# Minibinder variants against an Actinomycetes sensor histidine kinase

The target was a sensor histidine kinase from Actinomycetes, possibly a single domain of it.

Target sequence: MVLTKPEPAQVGAQWYRERMLWNTAVAGGSIVLSLGGGLVAFETTASLLLRARKVMEDSGIEMPPTVLDRRGRTAVVLAESDGAVLGQCQMPGGVRYLMAPSTVELPVVHVAAAAQDRSWVRCPKADDRRLPSASSVLAALIAVVPPGLRPARPVTAAARTRTLIG

Starting binder sequence: NLSSKEIMETLQGFKKKLKKIKEDGDDDDDDEFEEVESGFIYFVFEAKAQNPNKISEEMSKMIFEILDLIDN

This is the structural model for those sequences.
Amino acid sequence: MVLTKPEPAQVGAQWYRERMLWNTAVAGGSIVLSLGGGLVAFETTASLLLRARKVMEDSGIEMPPTVLDRRGRTAVVLAESDGAVLGQCQMPGGVRYLMAPSTVELPVVHVAAAAQDRSWVRCPKADDRRLPSASSVLAALIAVVPPGLRPARPVTAAARTRTLIG
Amino acid sequence: NLSSKEIMETLQGFKKKLKKIKEDGDDDDDDEFEEVESGFIYFVFEAKAQNPNKISEEMSKMIFEILDLIDN
């Protein structure tokens, strides 16, 4: 290979690795983020996340980096593990907790939103890589879930967050 | 970059479209509802990102009313 024209997915994956220090690779033309090293995610309905965003804003928590599927139905938000949200914790209805070895598909930055399956609706910031804690994101999601869909056992950190939420 | 008036008018437009689709009833056309829903979801994320100081309590109330239409 000579002077190659890098494929958009390769360029994007390298950007995430270099600027965000994320473990990304290209698979089938898509960028795949490997969770781990303190990086976790929540997969939620977009409707639920919009409700939770109000709670986060009112609590002074900046909206985390967020990917939305093209149909606007499923959102994935990134967060930092704080040890209080465990893989066996029950999630509220419409929420999945994702941690290593799970992966998340990321948008290709130079490809139009209409030409790919996912888009950033809150872009990662290379100059501020901090993420909200998983317990703060989960608490906001729990606060907006209908009572019949809330988890039977709250996570440990929710005691402090419960005071802030409600 | 939208004004507060333009944001509210756009939200009212989404609410009107979704109500009309539900009222016209049917229903093979979940695709039309889903398309408007998608536009609304993306619009709200973008509006809050670009204009955080222009999202009034009245607009937040409208957003939640539309989310109730979507969830029911």
């Amino acid at each position: 290979m000579v002077l190659t024209k890098p494929e958009p997915a390769q360029v994007g994956a390298q950007w995430y690795r270099e600027r965000m220090l994320w473990n990304t690779a290209v698979a089938g033309g898509s960028i795949v983020l490997s969770l781990g090293g303190g990086l976790v995610a929540f997969e939620t309905t977009a409707s639920l996340l919009l409700r939770a965003r109000k709670v986060m804003e009112d609590s002074g928590i900046e909206m985390p980096p967020t990917v939305l599927d093209r149909r606007g139905r499923t959102a994935v938000v990134l967060a930092e593990s704080d040890g209080a949200v465990l893989g066996q914790c029950q999630m509220p209805g419409g929420v999945r907790y994702l941690m290593a070895p799970s992966t998340v598909e990321l948008p290709v930055v130079h490809v139009a939103a209409a030409a790919q399956d996912r888009s950033w609706v809150r872009c990662p910031k290379a100059d501020d890589r901090r993420l909200p804690s998983a317990s703060s994101v989960l608490a906001a999601l729990i606060a907006v879930v209908p009572p019949g869909l809330r988890p039977a056992r709250p996570v440990t950190a929710a005691a402090r967050t419960r005071t802030l939420i409600g | 970059n939208l004004s507060s008036k333009e944001i509210m008018e756009t939200l009212q437009g989404f609410k009107k479209k979704l109500k009309k689709i539900k009222e016209d009833g049917d229903d093979d056309d979940d695709d039309e509802f889903e398309e408007v829903e998608s536009g609304f979801i993306y619009f709200v994320f973008e509006a809050k990102a670009q204009n955080p100081n222009k999202i009034s309590e009245e607009m937040s109330k409208m957003i939640f009313e539309i989310l109730d239409l979507i969830d029911n």

Nothing here was measured: the structures are predictions, and every statement about binding is inferred from them.

## Helix 2 at the hydrophobic patch and arginine loop

Variant 1 changed binder Phe45 to Tyr and was disfavored by the calculation. In helix 2 of the starting design, Phe45 lay against target Leu49, Leu50, Met63, Leu68 and Val121. Tyrosine hydrogen-bonded to the backbone of target Ala46 and Leu50 but lost contact with Leu49, while binder Ile41 drew away from target Leu68. The hydrogen bonds apparently did not repay the disturbed packing in this nonpolar patch.

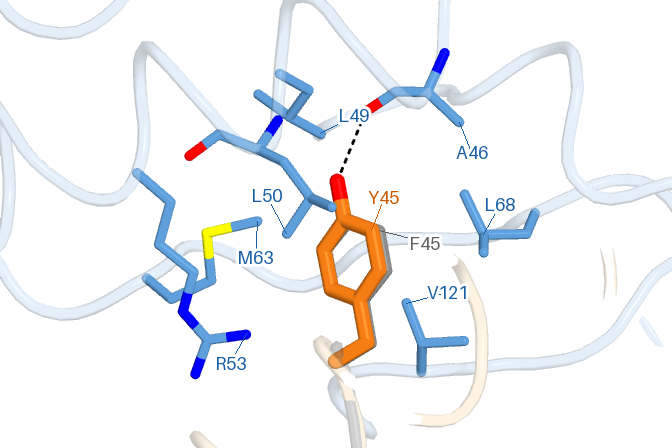
Phe45 to Tyr near target Leu49, Leu50, Met63, Leu68 and Val121, with the old side chain gray, the new one orange and target residues blue. Dashes in these pictures mark polar contacts in a single prediction; the text counts only contacts that most of the models share.

Variant 2, binder Glu37 to Arg, was predicted to be beneficial and became the parent. The glutamate, also in helix 2, had no stable contact with the target. Arginine hydrogen-bonded to the backbone of target Arg71 and Gly72 and rested against Arg73. Its long reach and ability to donate hydrogen bonds to the loop backbone probably outweighed both the nearby like charge and some packing lost by binder Glu34 and Ile41.

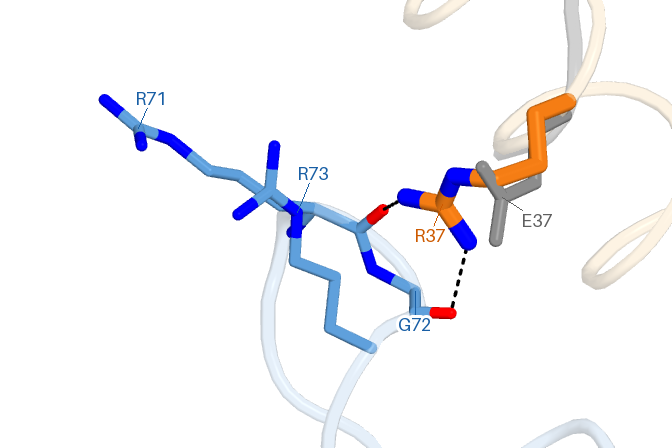
Glu37 to Arg beside target Arg71, Gly72 and Arg73.

## Helix 3 and the interface margins

Variant 3 combined binder Ala49 to Gly, Phe64 to Pro and Asp68 to Val, and was computed to be strongly unfavorable. In helix 3, Phe64 had covered target Arg51 and Lys54, and Asp68 had formed a salt bridge with Arg51. Their replacements only grazed Arg51, and binder Glu57 lost its salt bridge to target Lys54. Position 49 was marginal before and after. Proline and glycine also tend to destabilize helices, but the contribution of each change was not resolved.

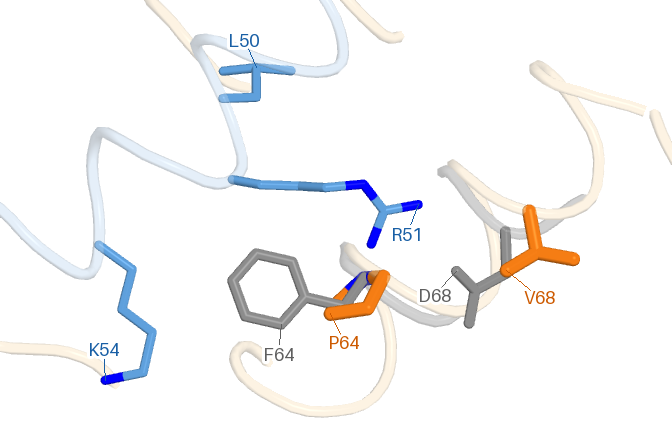
Phe64 to Pro and Asp68 to Val near target Leu50, Arg51 and Lys54.

Variant 4 changed binder Gln50 to Glu, which was predicted to be neutral, and the parent was kept. Neither side chain at this helix 2 position engaged the target consistently, so the added charge presumably had little to act on.

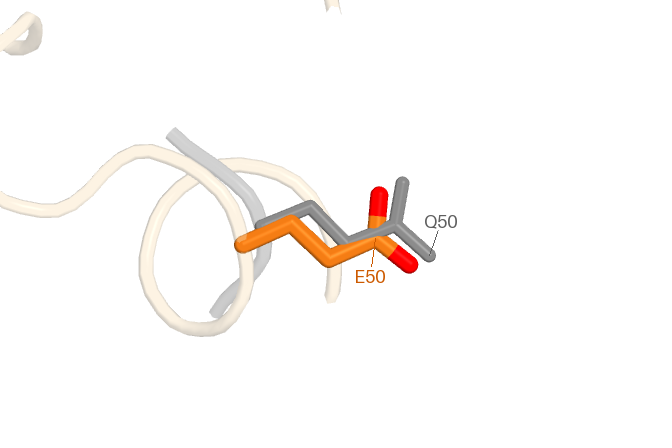
Gln50 to Glu, with no target residue near enough to be drawn.

In variant 5, binder Tyr42 to Phe, Glu57 to Ile and Phe64 to Met together made no appreciable computed difference and were not retained. Phe42 lacked the tyrosine's hydrogen bonds to the backbone of target Leu68 and Asp69, but still lay on Leu68, Gly72 and Val121 and added Arg70. Ile57 gave up the salt bridge to target Lys54, along with a possible repulsion from Asp58. Met64 covered target Arg51 and Lys54 as phenylalanine had. Preserved packing may explain the tolerance, although gains and losses could also have canceled.

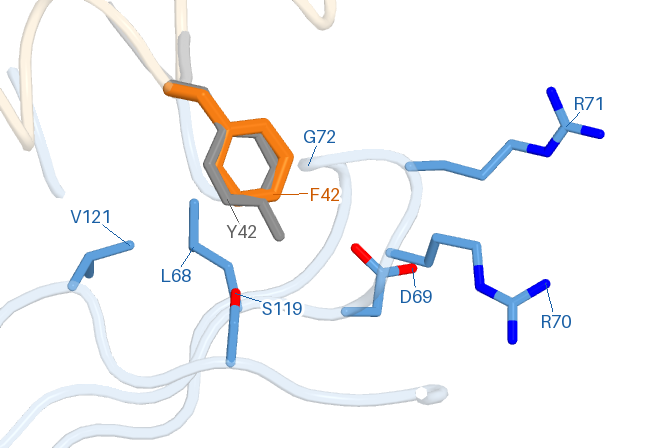
Tyr42 to Phe near target Leu68, Asp69, Arg70, Gly72 and Val121.

## Contacts along the arginine loop

Variant 6, binder Ser38 to Val, was neither favored nor disfavored by the calculation, leaving the parent in place. The serine's hydrogen bond to the backbone of target Arg71 gave way to valine packing against the same residue. Binder Tyr42 gained a hydrogen bond to target Ser119, while both it and Ile41 lost contact with target Gly72. These exchanges appear to have balanced.

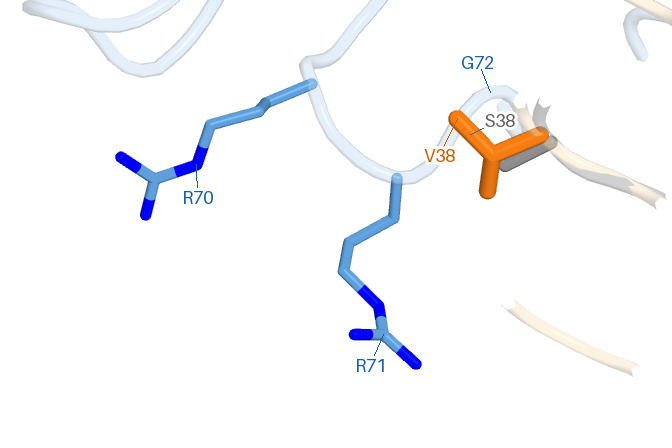
Ser38 to Val beside target Arg70, Arg71 and Gly72.

Variant 7 carried binder Arg37 to Tyr, Phe64 to Asn and Leu67 to Phe, a set expected to hurt severely. No reliable binding arrangement was predicted, so the new contacts could not be assessed. In the parent, Arg37 bonded to the target loop, Phe64 covered target Arg51 and Lys54, and Leu67 in helix 3 fitted against target Ser47, Leu50 and Arg51. This variant alone could not show which change mattered most.

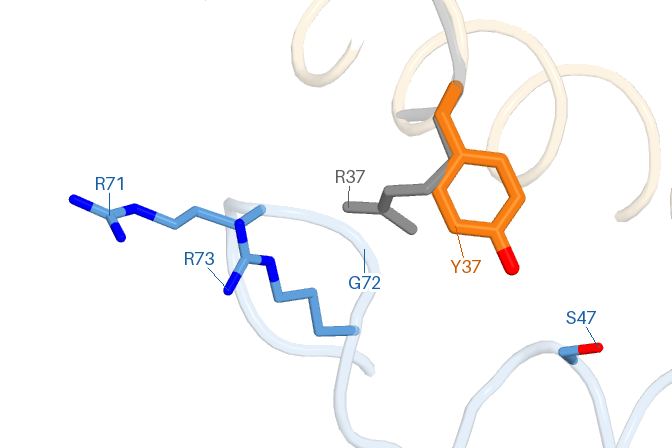
Arg37 to Tyr, with the variant superimposed on the parent's pose, shown with target Ser47, Arg71, Gly72 and Arg73.

Variant 8 changed binder Arg37 to Gln and was predicted to be deleterious. Glutamine only brushed target Gly72, losing the arginine's backbone hydrogen bonds and its contact with Arg73. Binder Ser38 also moved its hydrogen bond from the backbone of target Arg71 to that of Arg70. The shorter side chain seems unable to reach the loop effectively, and removing the like charge did not compensate.

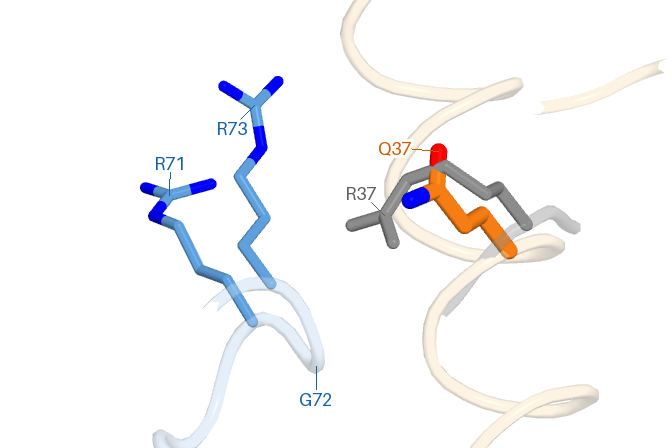
Arg37 to Gln beside target Arg71, Gly72 and Arg73.

## The packing surface around target Leu50 and Leu68

Variant 9, with binder Val44 to His, Phe45 to Leu and Glu57 to Met, was heavily disfavored by the calculation. The complex could not be modeled with confidence. Val44 and Phe45 had both rested on target Leu50, and Glu57 had paired with target Lys54. That salt bridge was lost without net cost in variant 5, so suspicion falls more on the bulky, polar histidine or the reshaped side chain at 45, though neither was tested alone.

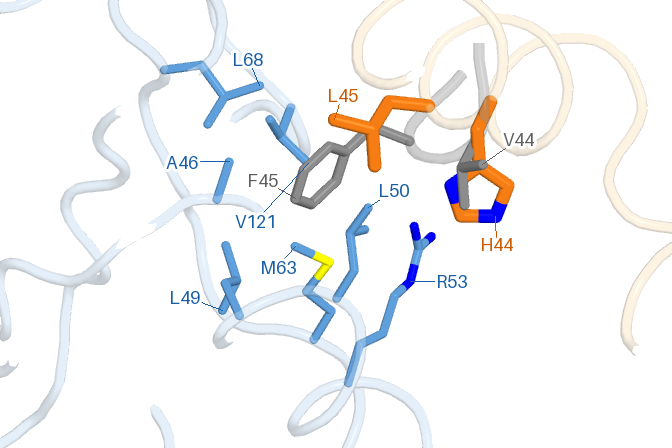
Phe45 to Leu and Val44 to His near target Ala46, Leu49, Leu50, Leu68 and Val121.

Variant 10 joined binder Tyr42 to Trp, Leu67 to Gln and Asp68 to Val, and was computed to be highly unfavorable. Its placement on the target was uncertain. The changes enlarged the ring that had lain on target Leu68, Gly72 and Val121, put a polar amide where leucine had met target Leu50, and removed a salt-bridge partner of target Arg51. Any of these could have contributed.

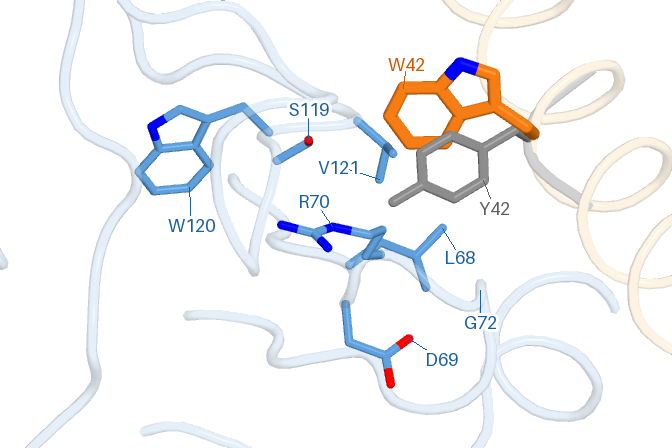
Tyr42 to Trp, with the variant overlaid on the parent's pose, near target Leu68, Asp69, Gly72 and Val121.

In variant 11, binder Leu67 to Phe alone was predicted to be severely deleterious. No dependable pose emerged. Leucine had nestled against target Ser47, Leu50 and Arg51, and a larger, rigid ring probably does not fit there despite being hydrophobic. This change could by itself account for the result of variant 7.

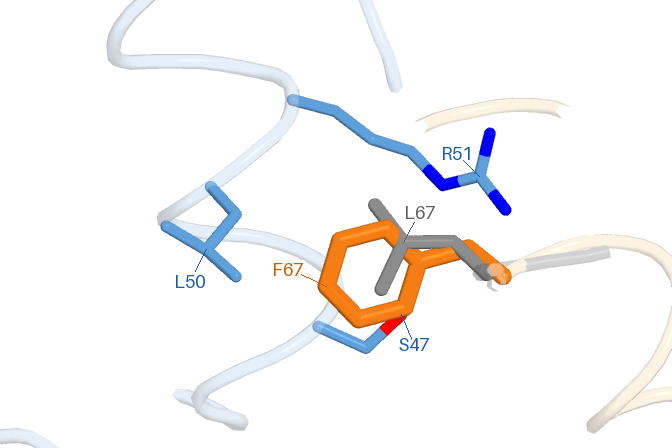
Leu67 to Phe, with the variant placed on the parent's pose, beside target Ser47, Leu50 and Arg51.

Variant 12 combined binder Phe45 to Tyr, Glu57 to Val and Leu67 to Phe, and was expected to hurt greatly. It too lacked a trustworthy model of the complex. Tyr45 in the hydrophobic patch and Phe67 at the site beside target Leu50 had each been disfavored alone, the latter strongly. Little can therefore be inferred about valine replacing the partner of target Lys54.

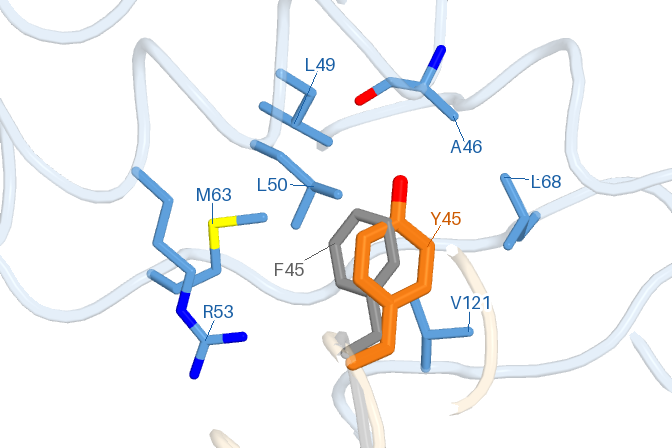
Phe45 to Tyr, with the variant superimposed on the parent's pose, near target Leu49, Leu50, Leu68 and Val121.

Variant 13, binder Phe45 to Met, was computed to be essentially neutral and was not adopted. Methionine kept the contacts with target Leu49, Leu50 and Val121, losing that with Leu68. Together with the tyrosine result, this suggests that the patch needs well-fitting nonpolar bulk but does not require an aromatic ring.

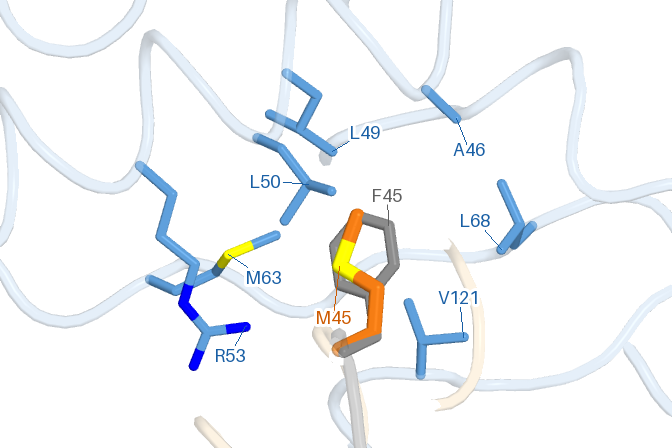
Phe45 to Met near target Leu49, Leu50, Leu68 and Val121.

For variant 14, binder Ser38 to Ala, Phe45 to His and Ser60 to Asn were together predicted to be strongly deleterious. The prediction did not settle on a credible complex. In the parent, Ser38 bonded to the backbone of target Arg71, Phe45 filled the hydrophobic patch, and Ser60 in helix 3 touched target Lys54. Because valine had been tolerated at 38, the polar histidine at 45 is a likelier cause than the lost hydroxyl, but it was not isolated.

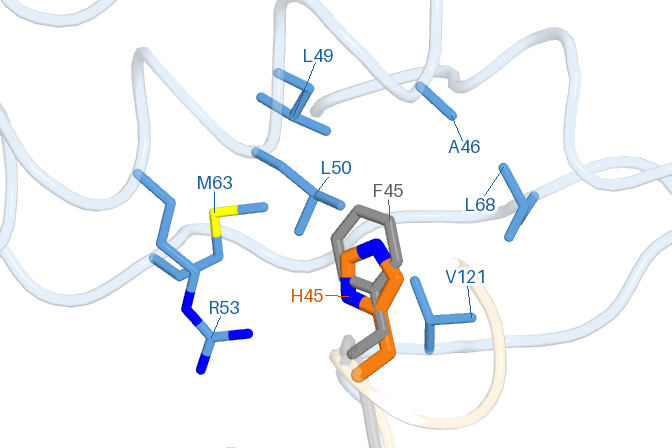
Phe45 to His, with the variant overlaid on the parent's pose, near target Leu49, Leu50, Leu68 and Val121.

## Along the binding face of helix 2

Variant 15 changed binder Arg37 to His and was computed to be unfavorable. Histidine still leaned on target Arg73 but made no hydrogen bonds to the backbone of Arg71 or Gly72, and binder Ser38 also lost its bond to target Arg71. As with glutamine, the result points to backbone hydrogen bonding as the arginine's main contribution.

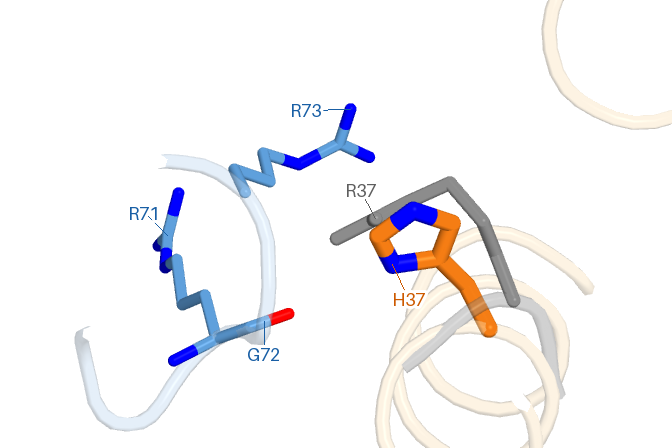
Arg37 to His beside target Arg71, Gly72 and Arg73.

Variant 16, comprising binder Val44 to Ala, Phe45 to Met and Lys48 to Val, was favored by the calculation and became the parent. Ala44 still touched target Leu50, and Met45 lay against target Ala46, Leu49, Leu50 and Val121. Lys48 had formed a salt bridge with target Glu57 but sat close to the like charge of Arg53, whereas valine packed against Arg53 and Met63 without either charge interaction. Binder Ile41, Tyr42 and Glu46 gained contacts with target Leu68, Asp69 and Val121, respectively.

Smaller side chains may have let the helix settle more closely, with relief of repulsion also helping. Met45 alone had been neutral, so the predicted gain probably required the change at 44, at 48 or at both.

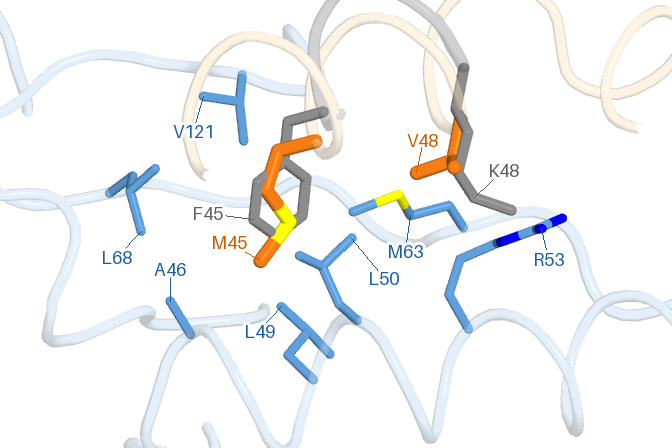
Phe45 to Met and Lys48 to Val near target Ala46, Leu49, Leu50, Arg53, Met63 and Val121.

Variant 17, binder Glu34 to Tyr, was expected to hurt and was not kept. The glutamate had formed salt bridges with target Arg71 and Arg73, whereas tyrosine merely rested on Arg73. Binder Arg37 lost its packing on target Arg73, and binder Tyr42 and Glu46 lost theirs on target Val121. An aromatic contact appears to be a poor substitute for negative charge beside this basic loop.

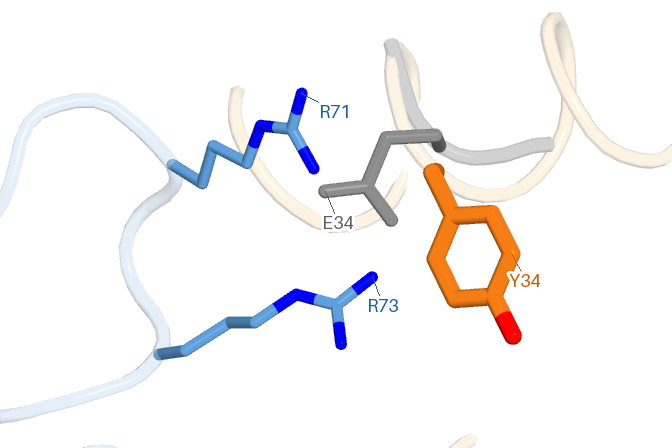
Glu34 to Tyr beside target Arg71 and Arg73.

## The resulting complex

The best design was variant 16, which carried Glu37 to Arg, Val44 to Ala, Phe45 to Met and Lys48 to Val. It was strongly favored over the starting design by the calculation, and its interface was predicted with confidence.

Final binder sequence: NLSSKEIMETLQGFKKKLKKIKEDGDDDDDDEFEEVRSGFIYFAMEAVAQNPNKISEEMSKMIFEILDLIDN

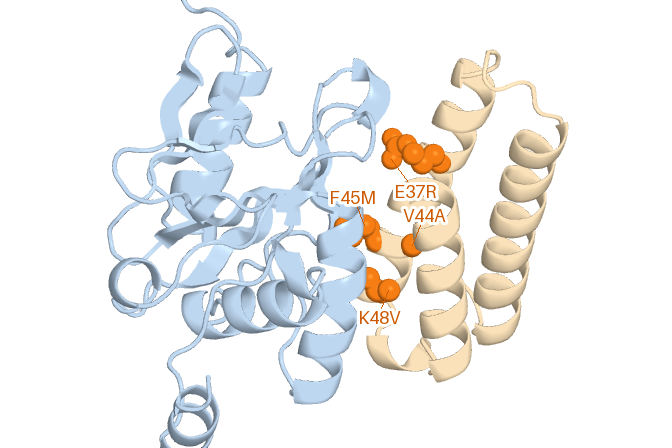
The whole final complex, with the target pale blue, the binder pale orange and side chains that differ from the start as orange spheres.

## What the target wants from a binder

At the target's Arg71 to Arg73 loop, the predictions favor glutamate at binder position 34 for salt bridges and arginine at 37 for hydrogen bonds to the backbone. Tyrosine at 34 and glutamine or histidine at 37 are best avoided, while position 38 accepts serine or valine.

Across the hydrophobic patch of target Ala46, Leu49, Leu50, Met63, Leu68 and Val121, the predictions favor nonpolar packing from binder helix 2. This comes from Ile41, which was never varied, Tyr42 (phenylalanine was tolerated in combination), and methionine or phenylalanine at 45, where tyrosine should be avoided. Small nonpolar residues at 44 and 48 were favored together with Met45.

In binder helix 3, the predictions favor leucine at 67, where the bulkier phenylalanine was the most damaging single change. They are also consistent with phenylalanine or methionine at 64, covering target Arg51 and Lys54, and with aspartates at 68 and 71 pairing with Arg51. Proline or asparagine at 64 and valine at 68 appeared only in strongly disfavored combinations and warrant caution, while binder Asp71 was never changed.